Substitutions in an antibody Fv against a Muriicola response regulator

Target, a Muriicola response regulator (possibly a single domain of it): MNKIRIAGIVDDDPIVIFGMKLMLKQVDADLQTHVWNNGQEAIEGLKALVENGKPLPDVIFLDLTMPIMDGWDFLDALQKATLPGKEKMRIFVLSSSINPVDRERALENKEVIDFIVKPLKEARLKEILSLAS

Starting Fv, numbered sequentially along each chain: VH: EVQLQESGPSLVKPSQTLSLTCSVTGDSVTSSFWSWIRKFPGNKLEYMGYIAYNGFTIYHPSLKSRISITRDTSKNQYYLQLNSVTTEDTATYYCARRGLKYWGQGTSVTVSS VL: DIVLTQSPATLSVTPGDSVSLSCRASQSIDDLLHWYQQKSHESPRLLIKYASYSLSGIPSRFSGSGSGTDFTLSINSVETEDFGMYFCQQSEWLLRTFGGGTKLEIK

In silico complex, binder last:
Amino acid sequence: MNKIRIAGIVDDDPIVIFGMKLMLKQVDADLQTHVWNNGQEAIEGLKALVENGKPLPDVIFLDLTMPIMDGWDFLDALQKATLPGKEKMRIFVLSSSINPVDRERALENKEVIDFIVKPLKEARLKEILSLAS
Amino acid sequence: EVQLQESGPSLVKPSQTLSLTCSVTGDSVTSSFWSWIRKFPGNKLEYMGYIAYNGFTIYHPSLKSRISITRDTSKNQYYLQLNSVTTEDTATYYCARRGLKYWGQGTSVTVSS
Amino acid sequence: DIVLTQSPATLSVTPGDSVSLSCRASQSIDDLLHWYQQKSHESPRLLIKYASYSLSGIPSRFSGSGSGTDFTLSINSVETEDFGMYFCQQSEWLLRTFGGGTKLEIK
Repeated sequence: MNKIRIAGIVDDDPIVIFGMKLMLKQVDADLQTHVWNNGQEAIEGLKALVENGKPLPDVIFLDLTMPIMDGWDFLDALQKATLPGKEKMRIFVLSSSINPVDRERALENKEVIDFIVKPLKEARLKEILSLAS
Repeated sequence: EVQLQESGPSLVKPSQTLSLTCSVTGDSVTSSFWSWIRKFPGNKLEYMGYIAYNGFTIYHPSLKSRISITRDTSKNQYYLQLNSVTTEDTATYYCARRGLKYWGQGTSVTVSS
Repeated sequence: DIVLTQSPATLSVTPGDSVSLSCRASQSIDDLLHWYQQKSHESPRLLIKYASYSLSGIPSRFSGSGSGTDFTLSINSVETEDFGMYFCQQSEWLLRTFGGGTKLEIK
């Protein structure tokens, strides 16, 4: 696995986004980030990256509860989409839900690496970013 | 129903490479994450690592210089390779699917001269 | 690494006794703690997920509780088929770890 250089954040909560951007910069100041505020923006953003010859994110932090297109809808749309290189993206679900049904459902999606109960802790982020090597 | 079966040698000499196969039926190795776990004499379990649907791997830090987990999607199998074994690698080796509900029966491996 | 410390190492009981097995995590893992039973010559069997969620087909005498760092597996009225090893396992981190195990044996 190559070094993680690009992270995606798919979340509608500005407090979560701000905290995650700050934490990502603290762990790796050279890391590029993309931010999308719902599943629809994320899918369209990923398609635009491919259409413009730009690299897809190496990791995506995906919230489940969002307006317009939620995280479940995003995962379904991604599975159906034709996006060269999408299989190299490592998707981590971030959720406030402690419901076992949601956690098991997320983990049955082969594209989901793990389910993380919010908030994402710095040590956990370091683990995720270090596994690229 | 998902079923896993380990196969490989029961005896390996020190400094050699241990190679094990897990054969999967009832699911595809590209549909989930697949683990290797071992149980030492004395009943301690160690999660050795896994391979994801796309080939991404995670390894126990103490093993990362010696371990390789790979797969063959055409045979629906995944593999453990552990280099430079010592008597401390004597254990029962299990393959298991993510979530650790489905396990193989285990294969006993002794490292001895 | 998250270290899981199980206690006691061995628990000797008479069938019909009720027991509690402890698992302590070196740092908070919320409810991401799972319990397994392993009898001699068998593969581990998942009993409890997420500290307290019992899987289908697991006898009701097994229950789990706790969160954060302190977790308990309870067995009400132990039966002869319950003797064996019990392991906790955490899934907070991508690298999963197991506790050292508790042996439940007949007195």

Nothing here is assayed: all structures and effects on binding are model predictions.

Design 1. VH p.Phe33Asp replaces a CDR-H1 ring that rests against target Ile113. For this variant, predicted affinity declines sharply. The model cannot place the Fv reliably, perhaps because a carboxylate is costly to bury beside a hydrophobic side chain. The starting Fv remains the template, the best design so far.

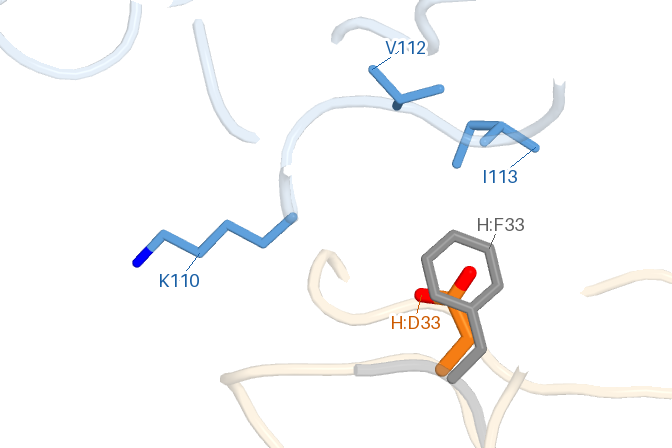
VH p.Phe33Asp near target Lys110, Val112 and Ile113, with the old side chain gray, the new one orange and target residues blue. Dashes in these pictures mark polar contacts in a single prediction; only those that persist from model to model count as bonds in the text.

Design 2. VL p.Tyr50Leu changes a CDR-L2 residue that lies against Pro100, Arg103 and Glu104 on a target helix and hydrogen-bonds to Glu104. The predicted verdict for binding is severe impairment. No dependable binding geometry emerges. Leucine lacks both the flat ring and the hydroxyl, and either loss may matter. The template is unchanged.

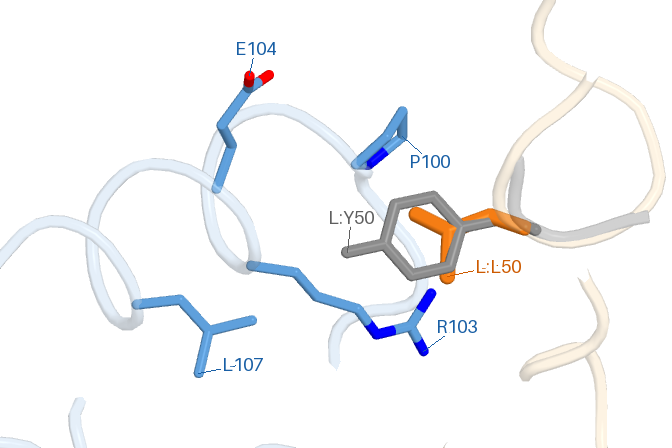
VL p.Tyr50Leu with target Pro100, Arg103, Glu104 and Leu107.

Design 3. VL p.Trp93Phe alters a CDR-L3 residue touching target Ala123 and Glu127. The expected effect is that binding gets stronger. Phenylalanine keeps those contacts and adds target Arg124, while VL Glu92 gains a salt bridge to target Lys121. The smaller ring may sit more snugly against this helix. This design becomes the template.

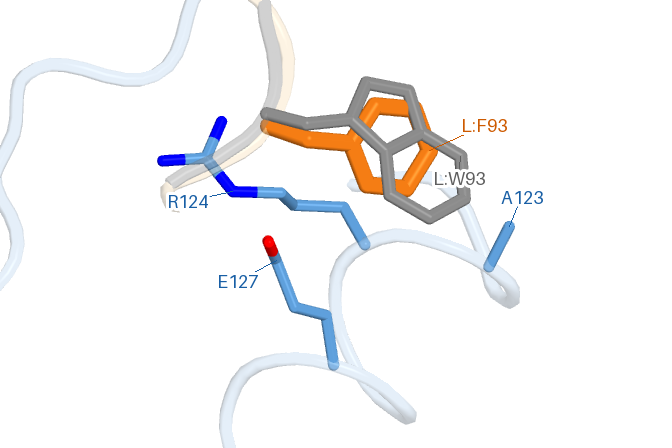
VL p.Trp93Phe with target Ala123, Arg124 and Glu127.

Design 4. VL p.Leu95Arg changes a CDR-L3 residue whose backbone hydrogen-bonds to target Glu127. Modeling suggests that the binder retains about the same affinity. Arginine preserves that bond and adds a salt bridge to Glu127, whose benefit may be offset by the cost of shedding water. The template keeps leucine.

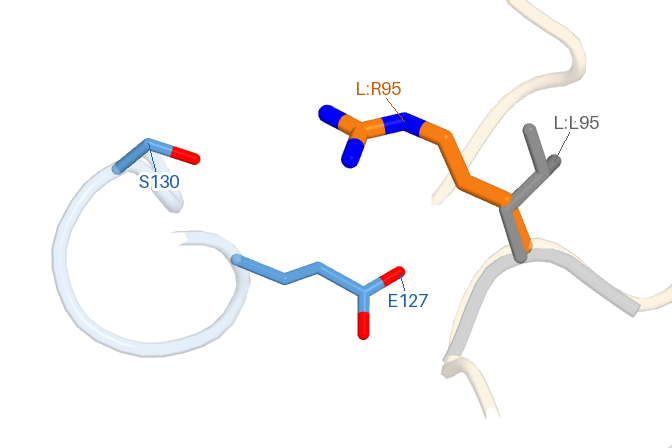
VL p.Leu95Arg with target Glu127 and Ser130.

Design 5. VH p.Ala52Tyr and VL p.Glu92Tyr enter together. VH Ala52, in CDR-H2, has no stable target contact; VL Glu92 pairs with target Lys121 and hydrogen-bonds through its backbone to target Arg124. For this variant, predicted affinity improves. VH Tyr52 reaches target Ile113, and VL Tyr92 trades the salt bridge for packing against Arg124, keeping the backbone bond. Elsewhere, VH Arg98 loses a backbone bond to target Asn109, and VL Arg96 is no longer close to the like-charged Arg124. Added packing and relieved repulsion may both help, but neither substitution can be credited alone. Both join the template.

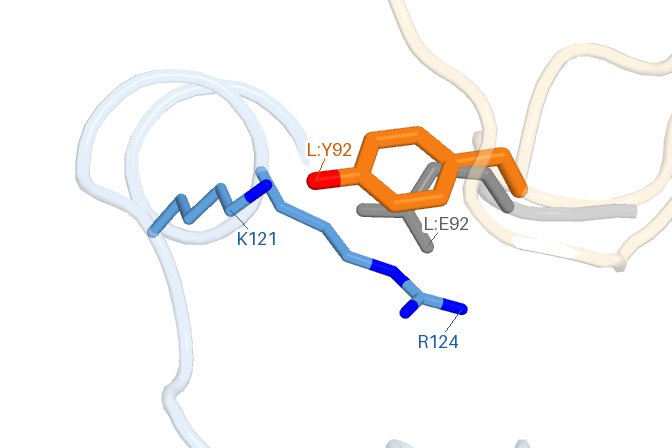
VL p.Glu92Tyr with target Lys121 and Arg124.

Design 6. VH p.Tyr53Arg replaces a CDR-H2 ring that contacts target Lys110 and Glu111 and hydrogen-bonds to the backbone of target Glu87. The predicted verdict is impairment. Arginine keeps Lys110 and bonds to the target Val112 backbone, but gives up Glu87 and Glu111. VH Arg98 also loses its bonds to target Val112 and Ile113, and VL Leu94 leaves target Ile128. The ring probably seats this target loop better than a flexible cation does. The template stands.

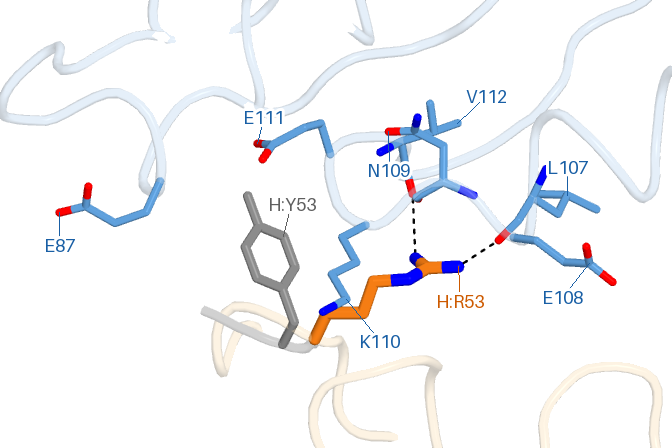
VH p.Tyr53Arg with target Glu87 and the stretch from Leu107 to Val112.

Design 7. VH p.Tyr52Val shrinks the side chain lying against target Ile113. Binding is expected to be neither stronger nor weaker. Valine still touches Ile113, suggesting that a modest nonpolar group suffices here. The template keeps tyrosine.

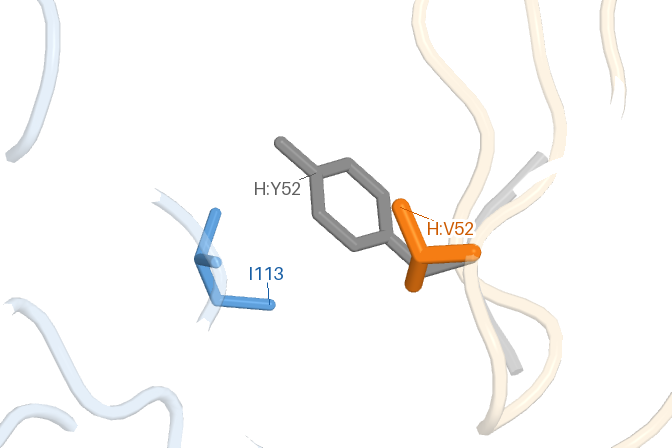
VH p.Tyr52Val with target Ile113.

Design 8. VL p.Tyr50Arg replaces the ring covering target Pro100, Arg103 and Glu104. Modeling suggests that the binder loses much of its affinity. Arginine only grazes target Ile98 and Pro100 and forms no salt bridge with Glu104. VH Tyr52 and Phe56 pick up contacts, but VH Tyr53 and Arg98 lose bonds to the target backbone. As with leucine, the missing phenolic ring is a plausible cause. The substitution is dropped.

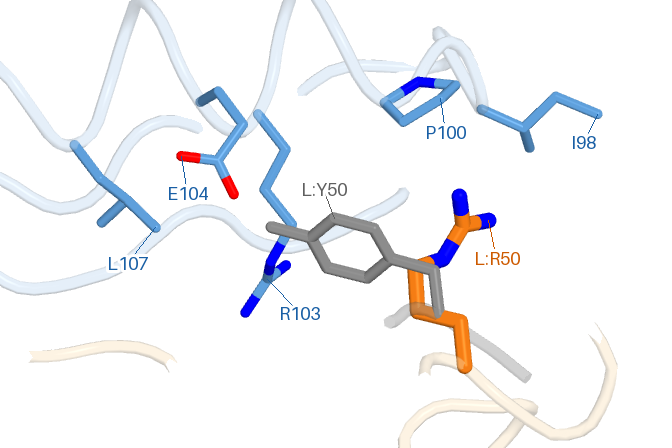
VL p.Tyr50Arg with target Ile98, Pro100, Arg103, Glu104 and Leu107.

Design 9. VH p.Phe33Leu changes a residue that, in this template, only brushes target Ile113. For this variant, predicted affinity holds steady. Leucine makes no lasting target contact, so the ring seems dispensable. Aspartate's earlier penalty may therefore reflect its charge, although the templates differ. Phenylalanine stays.

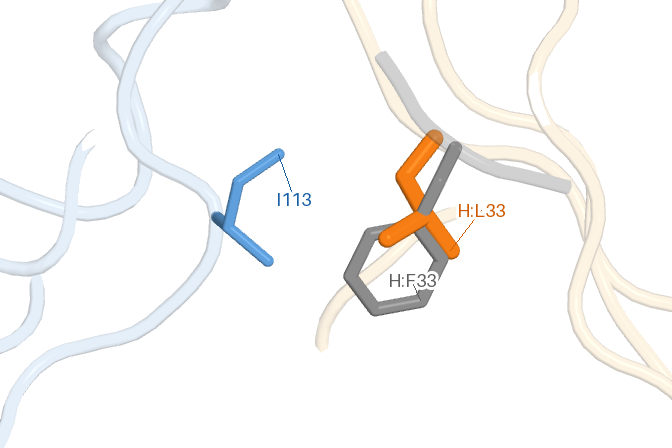
VH p.Phe33Leu with target Ile113.

Design 10. VH p.Arg98Leu replaces a CDR-H3 residue that leans on target Leu107 and hydrogen-bonds to the backbone of target Leu107, Val112 and Ile113. The predicted verdict is heavy impairment. Leucine has no stable contact, and VH Tyr53 loses its bond to target Glu87. The site appears to need arginine's reach and polar tip. The template is retained.

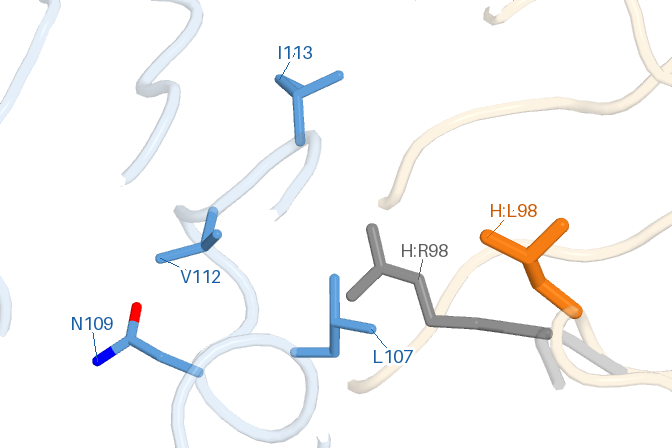
VH p.Arg98Leu with target Leu107, Asn109, Val112 and Ile113.

Design 11. VL p.Leu95Arg returns, now alongside VH Tyr52 and VL Tyr92; the leucine still bonds to target Glu127 through its backbone. The predicted effect is stronger binding. Arginine again keeps that bond and adds the salt bridge. VH Tyr52 gains a bond to the target Ile113 backbone as VH Arg98 loses one, while VL Leu94 and Arg96 release target Ile128 and Asp114, respectively. The local contacts match design 4, so the difference may depend on the surrounding residues. This design becomes the template.

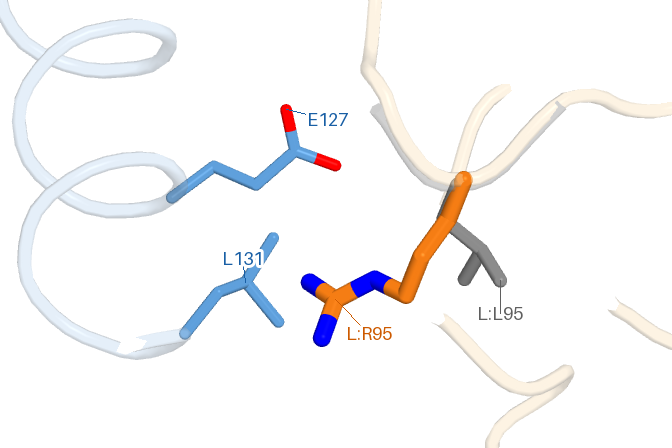
VL p.Leu95Arg with target Glu127 and Leu131.

Design 12. VL p.Tyr50Ser and VL p.Tyr92Lys replace the rings contacting the target's Pro100–Glu104 patch and Arg124, respectively. Modeling suggests a large loss of affinity. The complex has no trustworthy arrangement. The other VL Tyr50 variants make serine a suspect, but lysine near Arg124 could add repulsion, and the effects cannot be separated. Neither is kept.

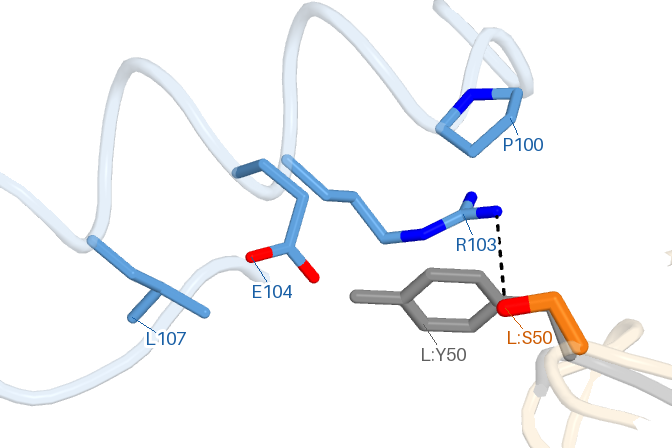
VL p.Tyr50Ser with target Pro100, Arg103, Glu104 and Leu107.

Design 13. VL p.Leu32Val shortens a CDR-L1 residue in marginal contact with target Arg103 and Arg124. For this variant, predicted affinity improves. Valine only skims Arg103, and the contacts do not explain the gain. It enters the template.

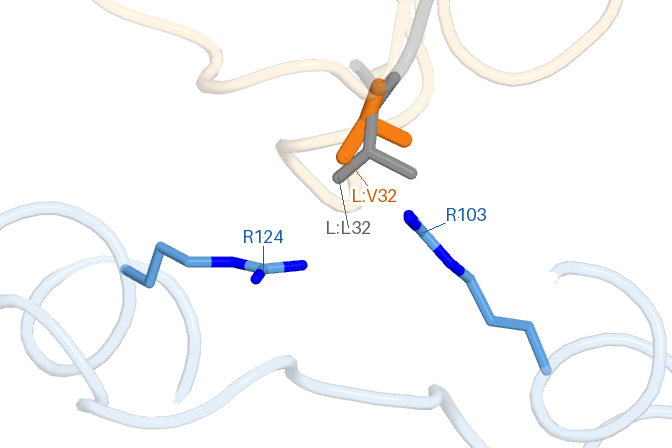
VL p.Leu32Val with target Arg103 and Arg124.

Design 14. VH p.Tyr53Val and VL p.Arg95Phe change the ring against target Lys110 and Glu111 and the charged partner of target Glu127. The predicted verdict is marked impairment. Valine retains only Lys110. Phenylalanine touches Glu127 and keeps the backbone bond, but cannot form the salt bridge. Either loss could contribute, and the template stays as it is.

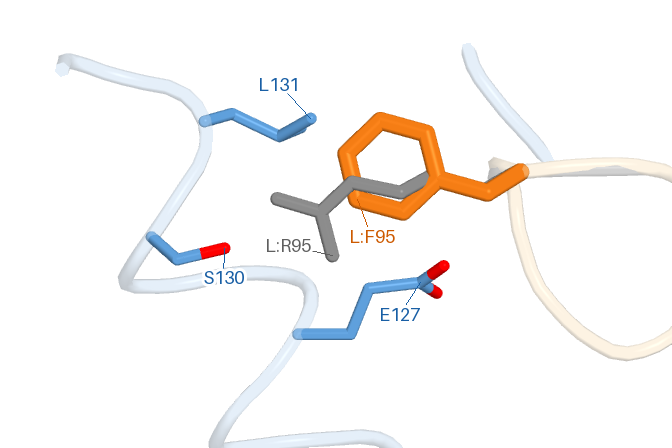
VL p.Arg95Phe with target Glu127, Ser130 and Leu131.

Design 15. VH p.Arg98Met is combined with VL p.Val32Gln. VH Arg98 now forms salt bridges with target Glu104 and Glu108 while touching Leu107; VL Val32 lightly contacts target Arg103. The expected effect is weaker binding. Methionine lies against Leu107 and Glu108 without pairing charges, and glutamine hydrogen-bonds to target Arg124. VH Tyr53 and Ile58 lose target Glu111 and Leu131, respectively. Losing arginine's polar tip would fit design 10, but glutamine may share responsibility. Neither is kept.

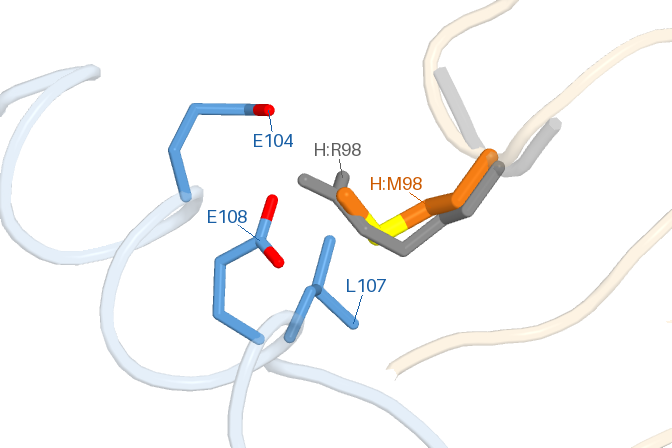
VH p.Arg98Met with target Glu104, Leu107 and Glu108.

Design 13 is the best overall, with a confidently modeled interface and far better predicted binding than the starting Fv. It carries VH p.Ala52Tyr and VL p.Leu32Val, p.Glu92Tyr, p.Trp93Phe and p.Leu95Arg.

Final sequence: VH: EVQLQESGPSLVKPSQTLSLTCSVTGDSVTSSFWSWIRKFPGNKLEYMGYIYYNGFTIYHPSLKSRISITRDTSKNQYYLQLNSVTTEDTATYYCARRGLKYWGQGTSVTVSS VL: DIVLTQSPATLSVTPGDSVSLSCRASQSIDDVLHWYQQKSHESPRLLIKYASYSLSGIPSRFSGSGSGTDFTLSINSVETEDFGMYFCQQSYFLRRTFGGGTKLEIK

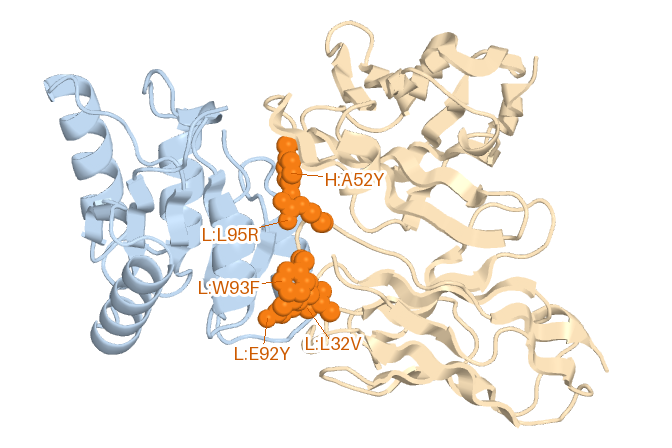
The final complex, with the target pale blue, the binder pale orange and side chains that differ from the start as orange spheres.

On the target helix spanning Pro100 to Glu108, the predictions favor tyrosine at VL 50 and arginine at VH 98. Charge matching surrounds them, with VL Asp31 pairing with target Arg103, VL Lys49 with Glu104, and VH Arg97 with Glu108.

Along target Ala123 to Glu127, they favor phenylalanine over tryptophan at VL 93 and, depending on the template, arginine at VL 95. VL Tyr92 is supported only together with VH Tyr52. VL Leu94, never varied, contacts target Phe92, Asp114, Glu127 and Leu131. Nearby, valine is preferred to leucine at VL 32.

At the target's Lys110–Ile113 loop, the predictions favor tyrosine at VH 53, and accept tyrosine or valine at VH 52 and phenylalanine or leucine at VH 33. They argue against aspartate at VH 33, arginine at VH 53, giving up the ring at VL 50, and a nonpolar side chain at VH 98.